Tuning a minibinder against Cas6

Cas6 is a CRISPR-associated endoribonuclease that processes CRISPR RNA, and the version targeted here comes from Bacteroidales. The site is a strand near the middle of its sequence, together with the following loop, a neighboring helix and the start of the chain.

Target sequence: MRLHIITTSNTTIVPFNYQQKLIGTVHNWLGKNELHDKISLYSFSWLKGSKIYKNGLTFPKGANWFISFHEDIYIKNLVNQISEYPNIFCGMKVREIIIQETPDLSTQNHFQLGSPVFIKRFYDDNHKHFTYKDENSGELMAETLRHKMQIAGLPEDPSLKIEFDLSYPNKKEKLVTIHNISNKCSMCPLIIHGTPLTKAFAWNCGIGSLTGSGCGSII

Starting binder, 64 residues: MESAKVKPYANGNYSEIRIILDEIATPEELERQKEELREFMRRYMGEERREFFKEVLSTVGIDL

Structure prediction before any mutation:
């Protein structure tokens, strides 16, 4: 299930690097639970509706974004927490929510990003970041999704393939700072092949690493 | 409890329930919305899904 969140306008300028504030908001609604110690089976987008103003952003018609969960119980928990605690940051308040059921994705293979994709592997003493510029990035994204599917108790999908749409003209690498760590992410659409069940899981769980920190959500 | 405005929607691909938190339904609007929601859930949702959404809507003060 996907929860869309629509806010009032900001009352103070929103910083360009608001991602840490957004993570804090989402995690406060989820509360202190075992999600902090687990691989994330959820994803969330960045805010839409911004305009550049001086050294930051404004949301003159409010902000909107979404949070998707493989497990529908967390949507129920979010709705409860948002209704009790509608304030987010910079004076924005949640005014409207939309509870969307997972769509029929059987005929959809092309996906836009709701938030940048992050691909990380650990080699020896170093974390290596991968982007759409790396030929093995598709296999790494598929490997991460297969691992998350196994944790979720879903059947294996031999048809699973994930690729960046390299034909997209406005693709770029983006540095995303999370907890004072710079993460090299991709702003590039995806092509996902798989069973309807696998694509539904990808749509809720997101692609790559740090999906619970606002990476890898898809539309 | 104050009751939000609620609007169901479906197309051939998905269904959704919109909850307007910053608007208060009148008693007449609330009863009309509840009847519309019950009909929407019967048309577009199975029994398990209907029970789930009844629980969700109860958390925002809408008892079906």

Every structure and change in binding described here is a computational prediction, not an experimental observation. Met1, Ile6, Thr8 and residues numbered 72 or higher belong to the target; all others, and all mutations, belong to the binder.

The binder's second strand, Ser15 to Ile20, pairs with the target strand through backbone hydrogen bonds, which continue into the loops on either side. Its second helix, including Arg49 to Val60, lies against the target's helix and Met1. Each variant is made from the best design so far, called the parent sequence.

Problem: What does N13Q/E16R/R18Q/L21H do? Asn13 and Leu21 hydrogen-bond to the target's Asp104 and Arg95, Glu16 touches Ile98 and Gln100, and Arg18 forms a salt bridge with Glu96.

Solution: This variant is predicted to bind much more weakly. Arg16 takes over the salt bridge, but Gln13 and His21 lose their backbone bonds, suggesting that the pairing frays at both ends.

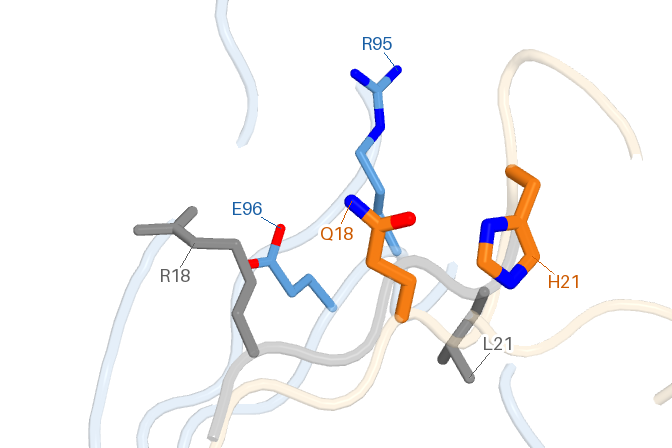
R18Q/L21H near target Arg95 and Glu96 (blue), with old side chains gray, new ones orange and the old binder laid onto the new pose. Each close-up shows one of several predicted models, with close polar atoms joined by dashes; the text follows the consensus of the predictions, so the two can differ.

Problem: How does L21H/F52L/E55D/V60A fare? Leu21 bonds to Arg95, Phe52 rests against Met1, Asp72 and Lys76, Glu55 pairs with Lys76, and Val60 grazes the target helix.

Solution: Predicted binding is greatly reduced. His21 and Asp55 keep the old contacts, but Leu52 misses Lys76 and Asp22 loses its backbone bond to Arg95. Leucine may cover this patch less well than an aromatic ring.

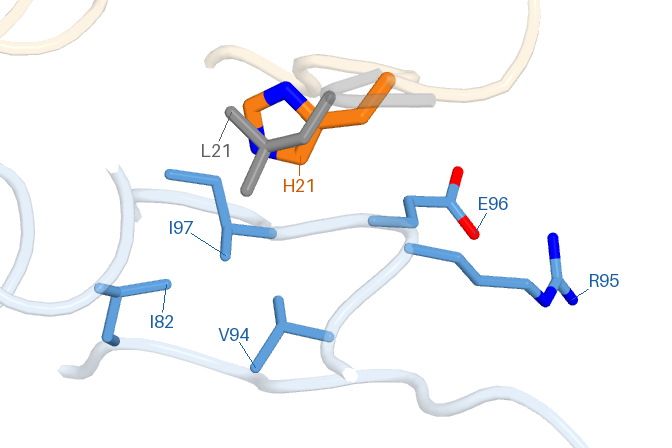
L21H beside target Val94, Arg95 and Ile97.

Problem: What about I20N/D22E/Q33M/V56T? Ile20 touches Glu96, Asp22 bonds to the Arg95 backbone, Gln33 sits off the interface in the first helix, and Val56 meets Lys76 and Val79.

Solution: The variant comes out ahead in the prediction and becomes the parent sequence. Thr56, shaped like valine, keeps the same neighbors, while Asn20 draws away and Glu22 loses the backbone bond. These contacts do not explain the gain.

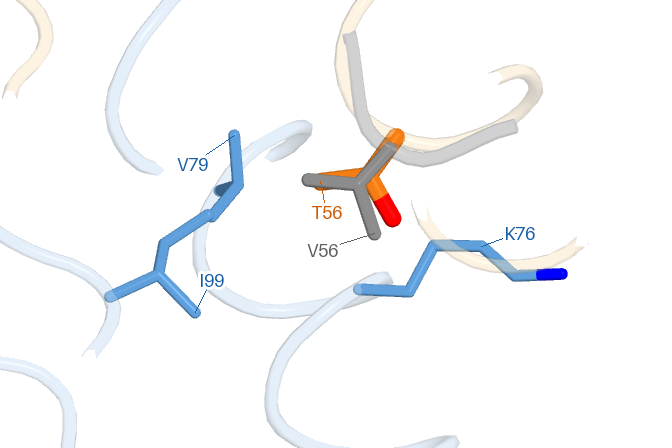
V56T with target Lys76, Val79 and Ile99.

Problem: What follows from N13E/Y14V/S15H/E55L? Asn13 bonds to Asp104, Tyr14 lies against Gln100 and Pro103, Ser15 bonds to Glu101, and Glu55 pairs with Lys76.

Solution: The calculation disfavors it. Glu13 puts negative charge near Asp104, Val14 loses contact, and Leu55 touches Lys76 without a salt bridge. Poorer charge matching and lost packing probably both contribute.

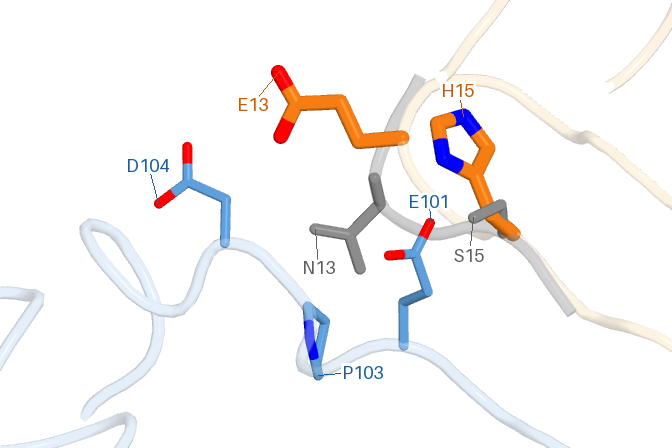
N13E/S15H near target Glu101, Pro103 and Asp104.

Problem: How does Y14N/R18Y/L21V/E22R compare? Tyr14 covers Gln100 and Pro103, Arg18 pairs with Glu96, and Leu21 and Glu22 meet Arg95.

Solution: Predicted binding is reduced. Val21 gains packing, but Asn14 only brushes Gln100, Tyr18 gives up the salt bridge, and Arg22 approaches the positive Lys93. Those costs seem to outweigh the gain.

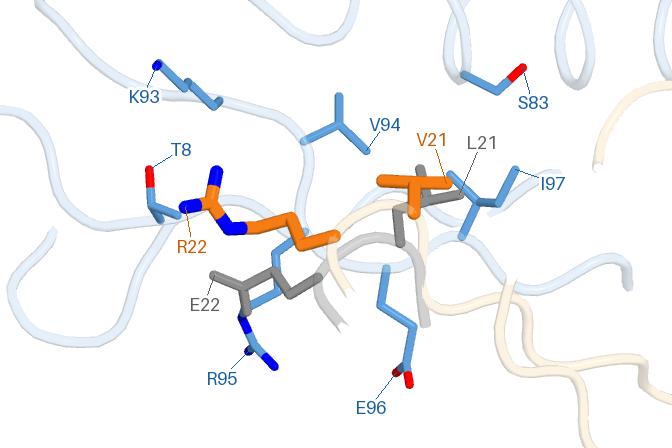
L21V/E22R among target Lys93, Val94, Arg95 and Ile97.

Problem: What is the effect of N13W/E16V/R18K/T59L? Asn13 bonds to Asp104, Glu16 touches Ile98 and Gln100, Arg18 pairs with Glu96, and Thr59 meets Asn80.

Solution: This set is predicted to diminish binding. Val16 and Leu59 keep their partners, while Trp13 retains only backbone bonding. Lys18 loses Glu96 despite its charge, so arginine's reach may matter.

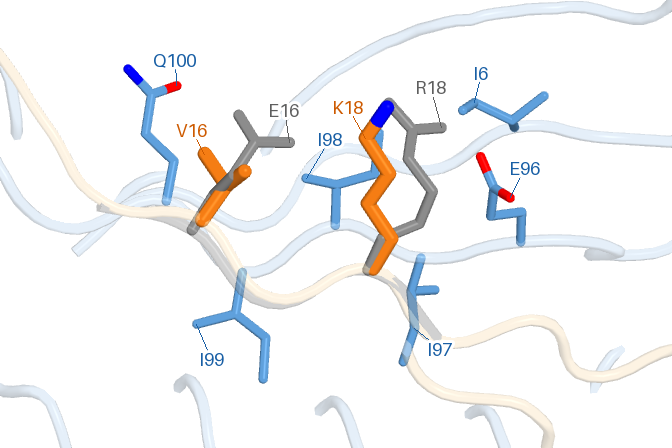
E16V/R18K facing target Glu96, Ile98 and Gln100.

Problem: Where does S15R/I19L/R49K/E55K land? Ser15 and Ile19 bond to Glu101 and Ile97, Arg49 forms salt bridges with Asp72 and Glu101, and Glu55 pairs with Lys76.

Solution: It comes out far behind in the prediction. The strand pairing holds, but both lysines lose contact and Phe52 leaves its usual patch. Repulsion between Lys55 and the target's Lys76 plausibly shifts the binder's helix.

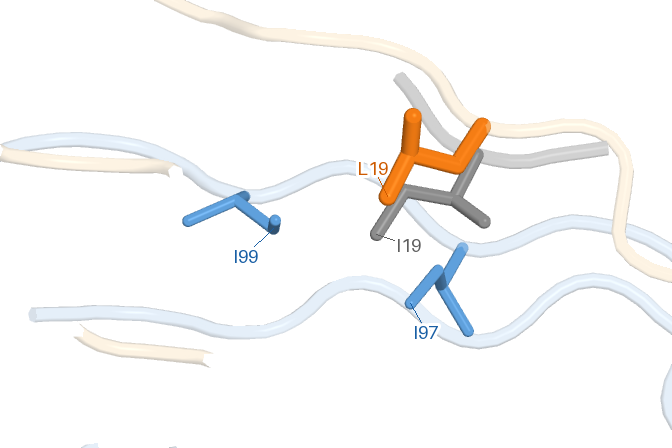
I19L beside target Ile97 and Ile99.

Problem: What happens with N13F/S15D/E55D/T59G? The old residues contact Asp104, Glu101, Lys76 and Asn80, respectively.

Solution: Predicted binding is sharply reduced. Asp55 keeps the salt bridge, but Phe13 detaches, and Asp15 and Gly59 scarcely reach the target. Asp15, a poor strand former close to the negative Glu101, may unzip this end of the pairing.

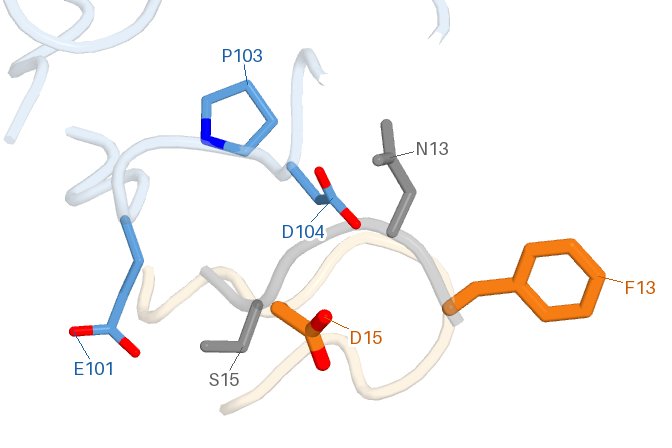
N13F/S15D near target Glu101, Pro103 and Asp104.

Problem: What does N13H/N20R/L21E/E55D bring? Asn13 and Leu21 bond to Asp104 and Arg95, Asn20 skims Arg95 and Glu96, and Glu55 pairs with Lys76.

Solution: The variant is strongly disfavored by the calculation. No reliable bound arrangement emerges, so there are no contacts to explain why.

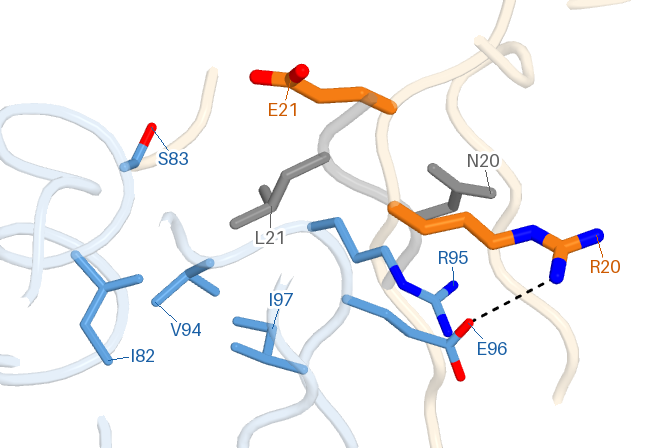
N20R/L21E with target Val94, Arg95, Glu96 and Ile97.

Problem: How does N13D/I19V/L21A/R49M do? Asn13 bonds to Asp104, Ile19 lies against Ile97, Leu21 bonds to Arg95, and Arg49 pairs with Asp72 and Glu101.

Solution: It is predicted to bind far more weakly. The backbone pairing survives, and Met49 trades salt bridges for packing against Met1 and Glu101. Smaller side chains at 19 and 21, or an acid near Asp104, could be costly, though the contacts say little.

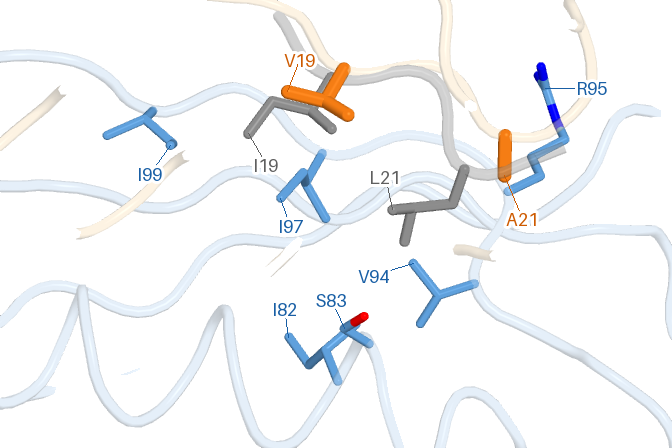
I19V/L21A near target Val94, Arg95 and Ile97.

Problem: What comes of N13S/S15P/I19T/F53L? Asn13, Ser15 and Ile19 bond to Asp104, Glu101 and Ile97, while Phe53 touches Met1, Ile99 and Glu101.

Solution: Predicted binding is greatly reduced, and the binder cannot be placed with confidence. Proline lacks the backbone hydrogen used in strand pairing, which makes Pro15 one possible cause.

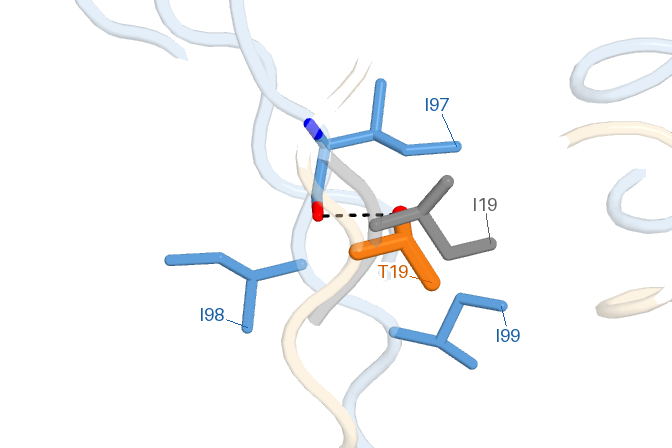
I19T opposite target Ile97, Ile98 and Ile99.

Problem: What about Y14F/E16T/R18M/E22Q? Tyr14 touches Gln100 and Pro103, Glu16 touches Ile98 and Gln100, Arg18 pairs with Glu96, and Glu22 rests on Arg95.

Solution: This combination falls far behind in the prediction. Phe14 loses Pro103, Thr16 loses Gln100, and Met18 keeps the packing without the salt bridge. Small losses along the strand probably add up.

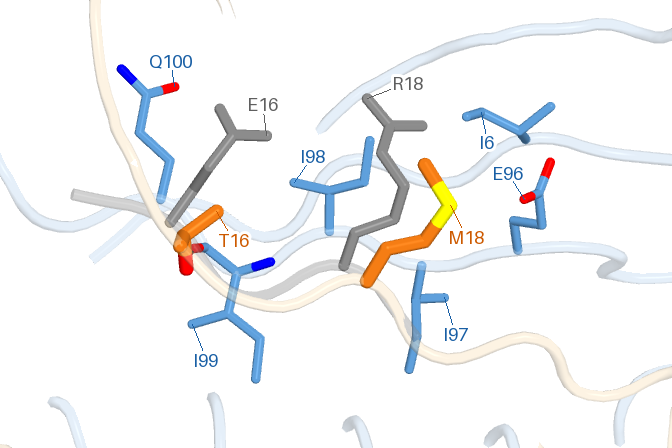
E16T/R18M across from target Glu96, Ile98 and Gln100.

Problem: How does N13I/I17L/R18Y/F52Y fare? Asn13 and Ile17 bond to Asp104 and Ile99, Arg18 pairs with Glu96, and Phe52 covers Met1, Asp72 and Lys76.

Solution: The calculation strongly disfavors it and finds no trustworthy pose. Tyrosine cannot replace arginine's charge, but the cause remains unresolved.

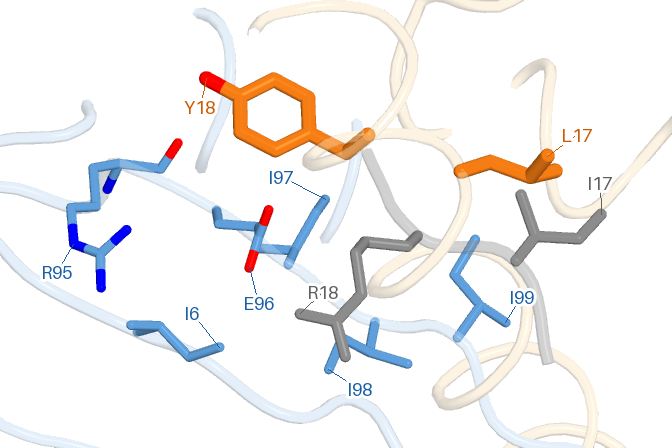
I17L/R18Y near target Glu96, Ile98 and Ile99, with the variant laid onto the earlier design's pose.

Problem: What does A4K/S15V/E31A/R49L do? Ala4, in a loop, and Glu31, in the first helix, are off the interface. Ser15 bonds to Glu101, and Arg49 pairs with Asp72 and Glu101.

Solution: This variant is predicted to bind more tightly and becomes the parent sequence. Val15 adds packing and hydrogen bonding with Glu101, and Asn13 trades part of its bonding for packing against Pro103 and Asp104. Leu49 hardly reaches the target, so the Arg49 salt bridges appear dispensable here. Valine's preference for strands may help, although no mutation is tested alone.

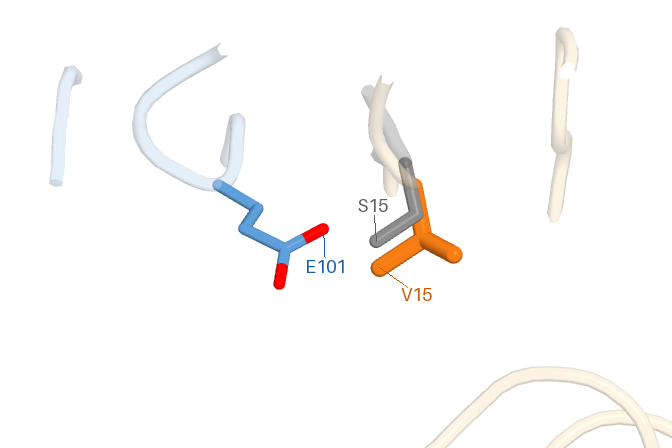
S15V beside target Glu101.

Problem: Where does E22L/L49A/F53V/E55D land? Glu22 touches Arg95, Leu49 grazes Met1 and Glu101, Phe53 rests on Ile99, and Glu55 pairs with Lys76.

Solution: The mutations are predicted to diminish binding greatly. Leu22 and Asp55 keep their partners, but Ala49 and Val53 fall short of the target, probably leaving a gap over Ile99.

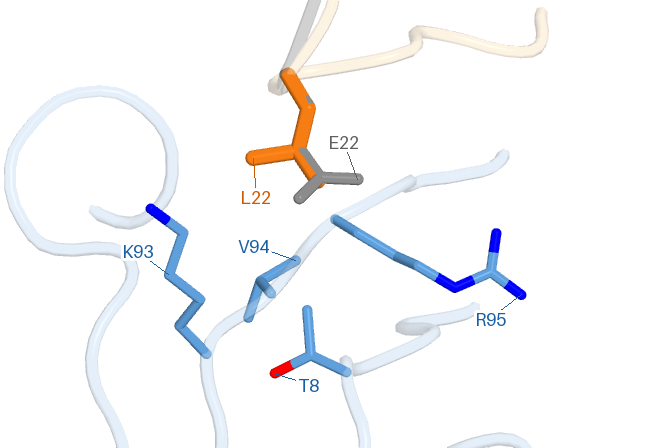
E22L near target Lys93, Val94 and Arg95.

Problem: What follows from N13D/V15A/N20I/E22D, which restores the starting residues at 20 and 22? Asn13 contacts Pro103 and Asp104, Val15 lies against Glu101, Asn20 skims Glu96, and Glu22 touches Arg95.

Solution: It comes out behind in the prediction. Ile20 touches Glu96 and Asp22 forms a salt bridge with Arg95, but Asp13 and Ala15 keep only backbone bonds. The packing lost at that end may matter more.

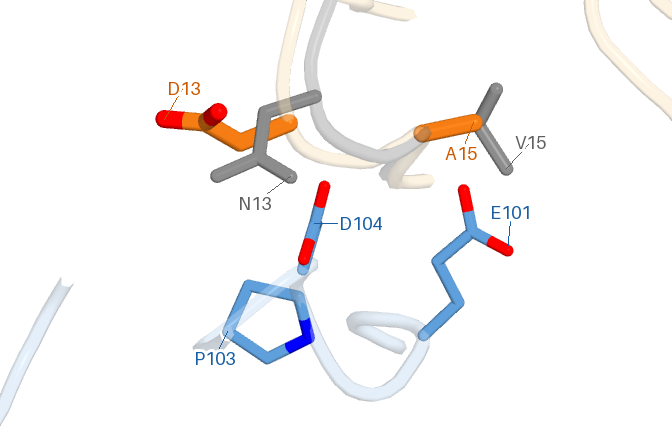
N13D/V15A with target Glu101, Pro103 and Asp104.

Problem: How does E16Q/I17F/R18P/F52Y compare? Glu16, Ile17 and Arg18 line the target strand between Glu96 and Gln100, while Phe52 sits among Met1, Asp72, Ile75 and Lys76.

Solution: Predicted binding is much reduced, with no dependable pose to inspect. A proline in mid-strand may distort the pairing, though the larger residues at 17 and 52 could also contribute.

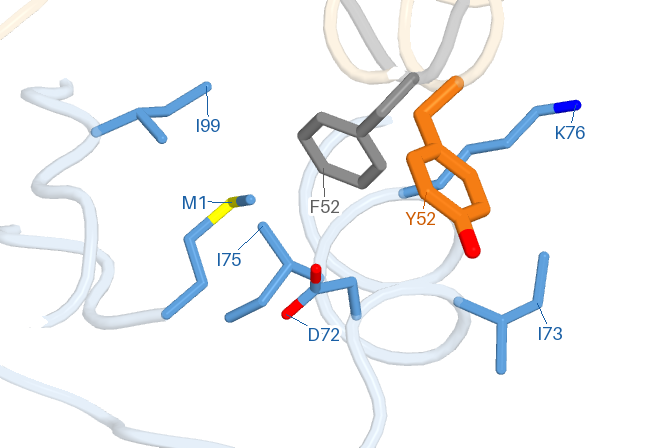
F52Y among target Met1, Asp72, Ile75 and Lys76.

Problem: What happens with N20Y/L21A/E22F/L49I? Asn20 brushes Arg95 and Glu96, Leu21 lies against Val94 and Arg95, Glu22 touches Arg95, and Leu49 grazes Met1 and Glu101.

Solution: The variant is predicted to bind more weakly. Tyr20 and Phe22 rest on Glu96 and Arg95, but Ala21 loses Val94. Rings on these charged residues may not make up for the missing hydrophobic contact.

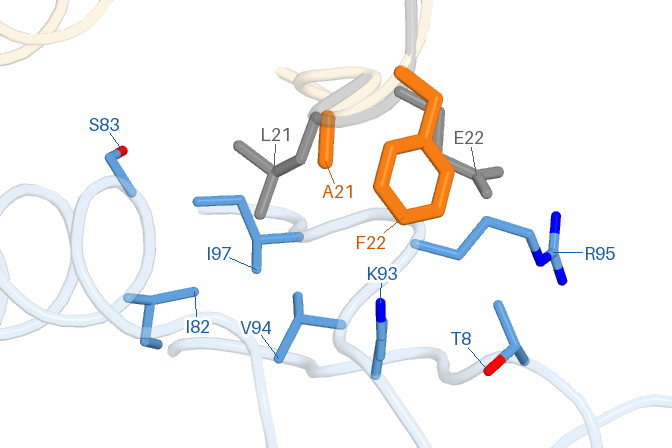
L21A/E22F near target Lys93, Val94 and Arg95.

The best design in the predictions combines I20N/D22E/Q33M/V56T with A4K/S15V/E31A/R49L. It is predicted to bind more tightly than the starting binder, and its interface is modelled with confidence.

Final sequence: MESKKVKPYANGNYVEIRINLEEIATPEELARMKEELREFMRRYMGEELREFFKETLSTVGIDL

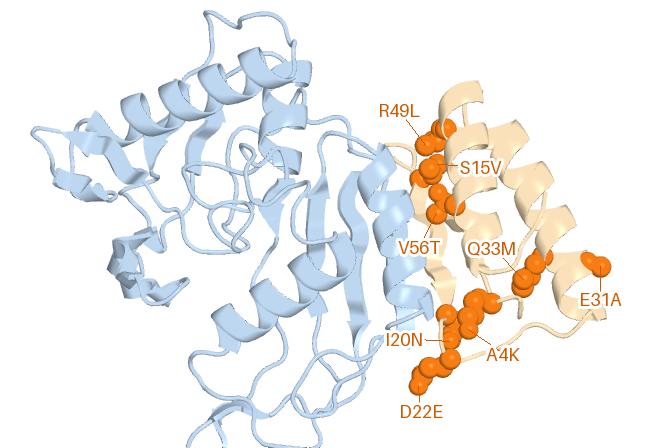
The final complex, with the target pale blue, the binder pale orange and side chains that differ from the start as orange spheres.

Because the mutations come in groups, what this target wants at each position is an inference. The predictions favor continuous backbone pairing along the target strand, carried by the binder's beta-branched Val15, Ile17 and Ile19. They also favor a small neutral amide at 13, tyrosine at 14 against Pro103, arginine at 18 to reach Glu96, and leucine at 21 beside Val94. On the binder's helix, they favor phenylalanines at 52 and 53 over Met1, Ile75 and Ile99, and glutamate at 55 facing Lys76. Positions 20, 22, 49 and 56 accept some change.

The predictions disfavor variants that put proline in the strand, shrink the hydrophobic side chains at 19, 21, 52 or 53, bring acids near the target's Glu101 and Asp104, or set positive charges beside its Lys76 and Lys93.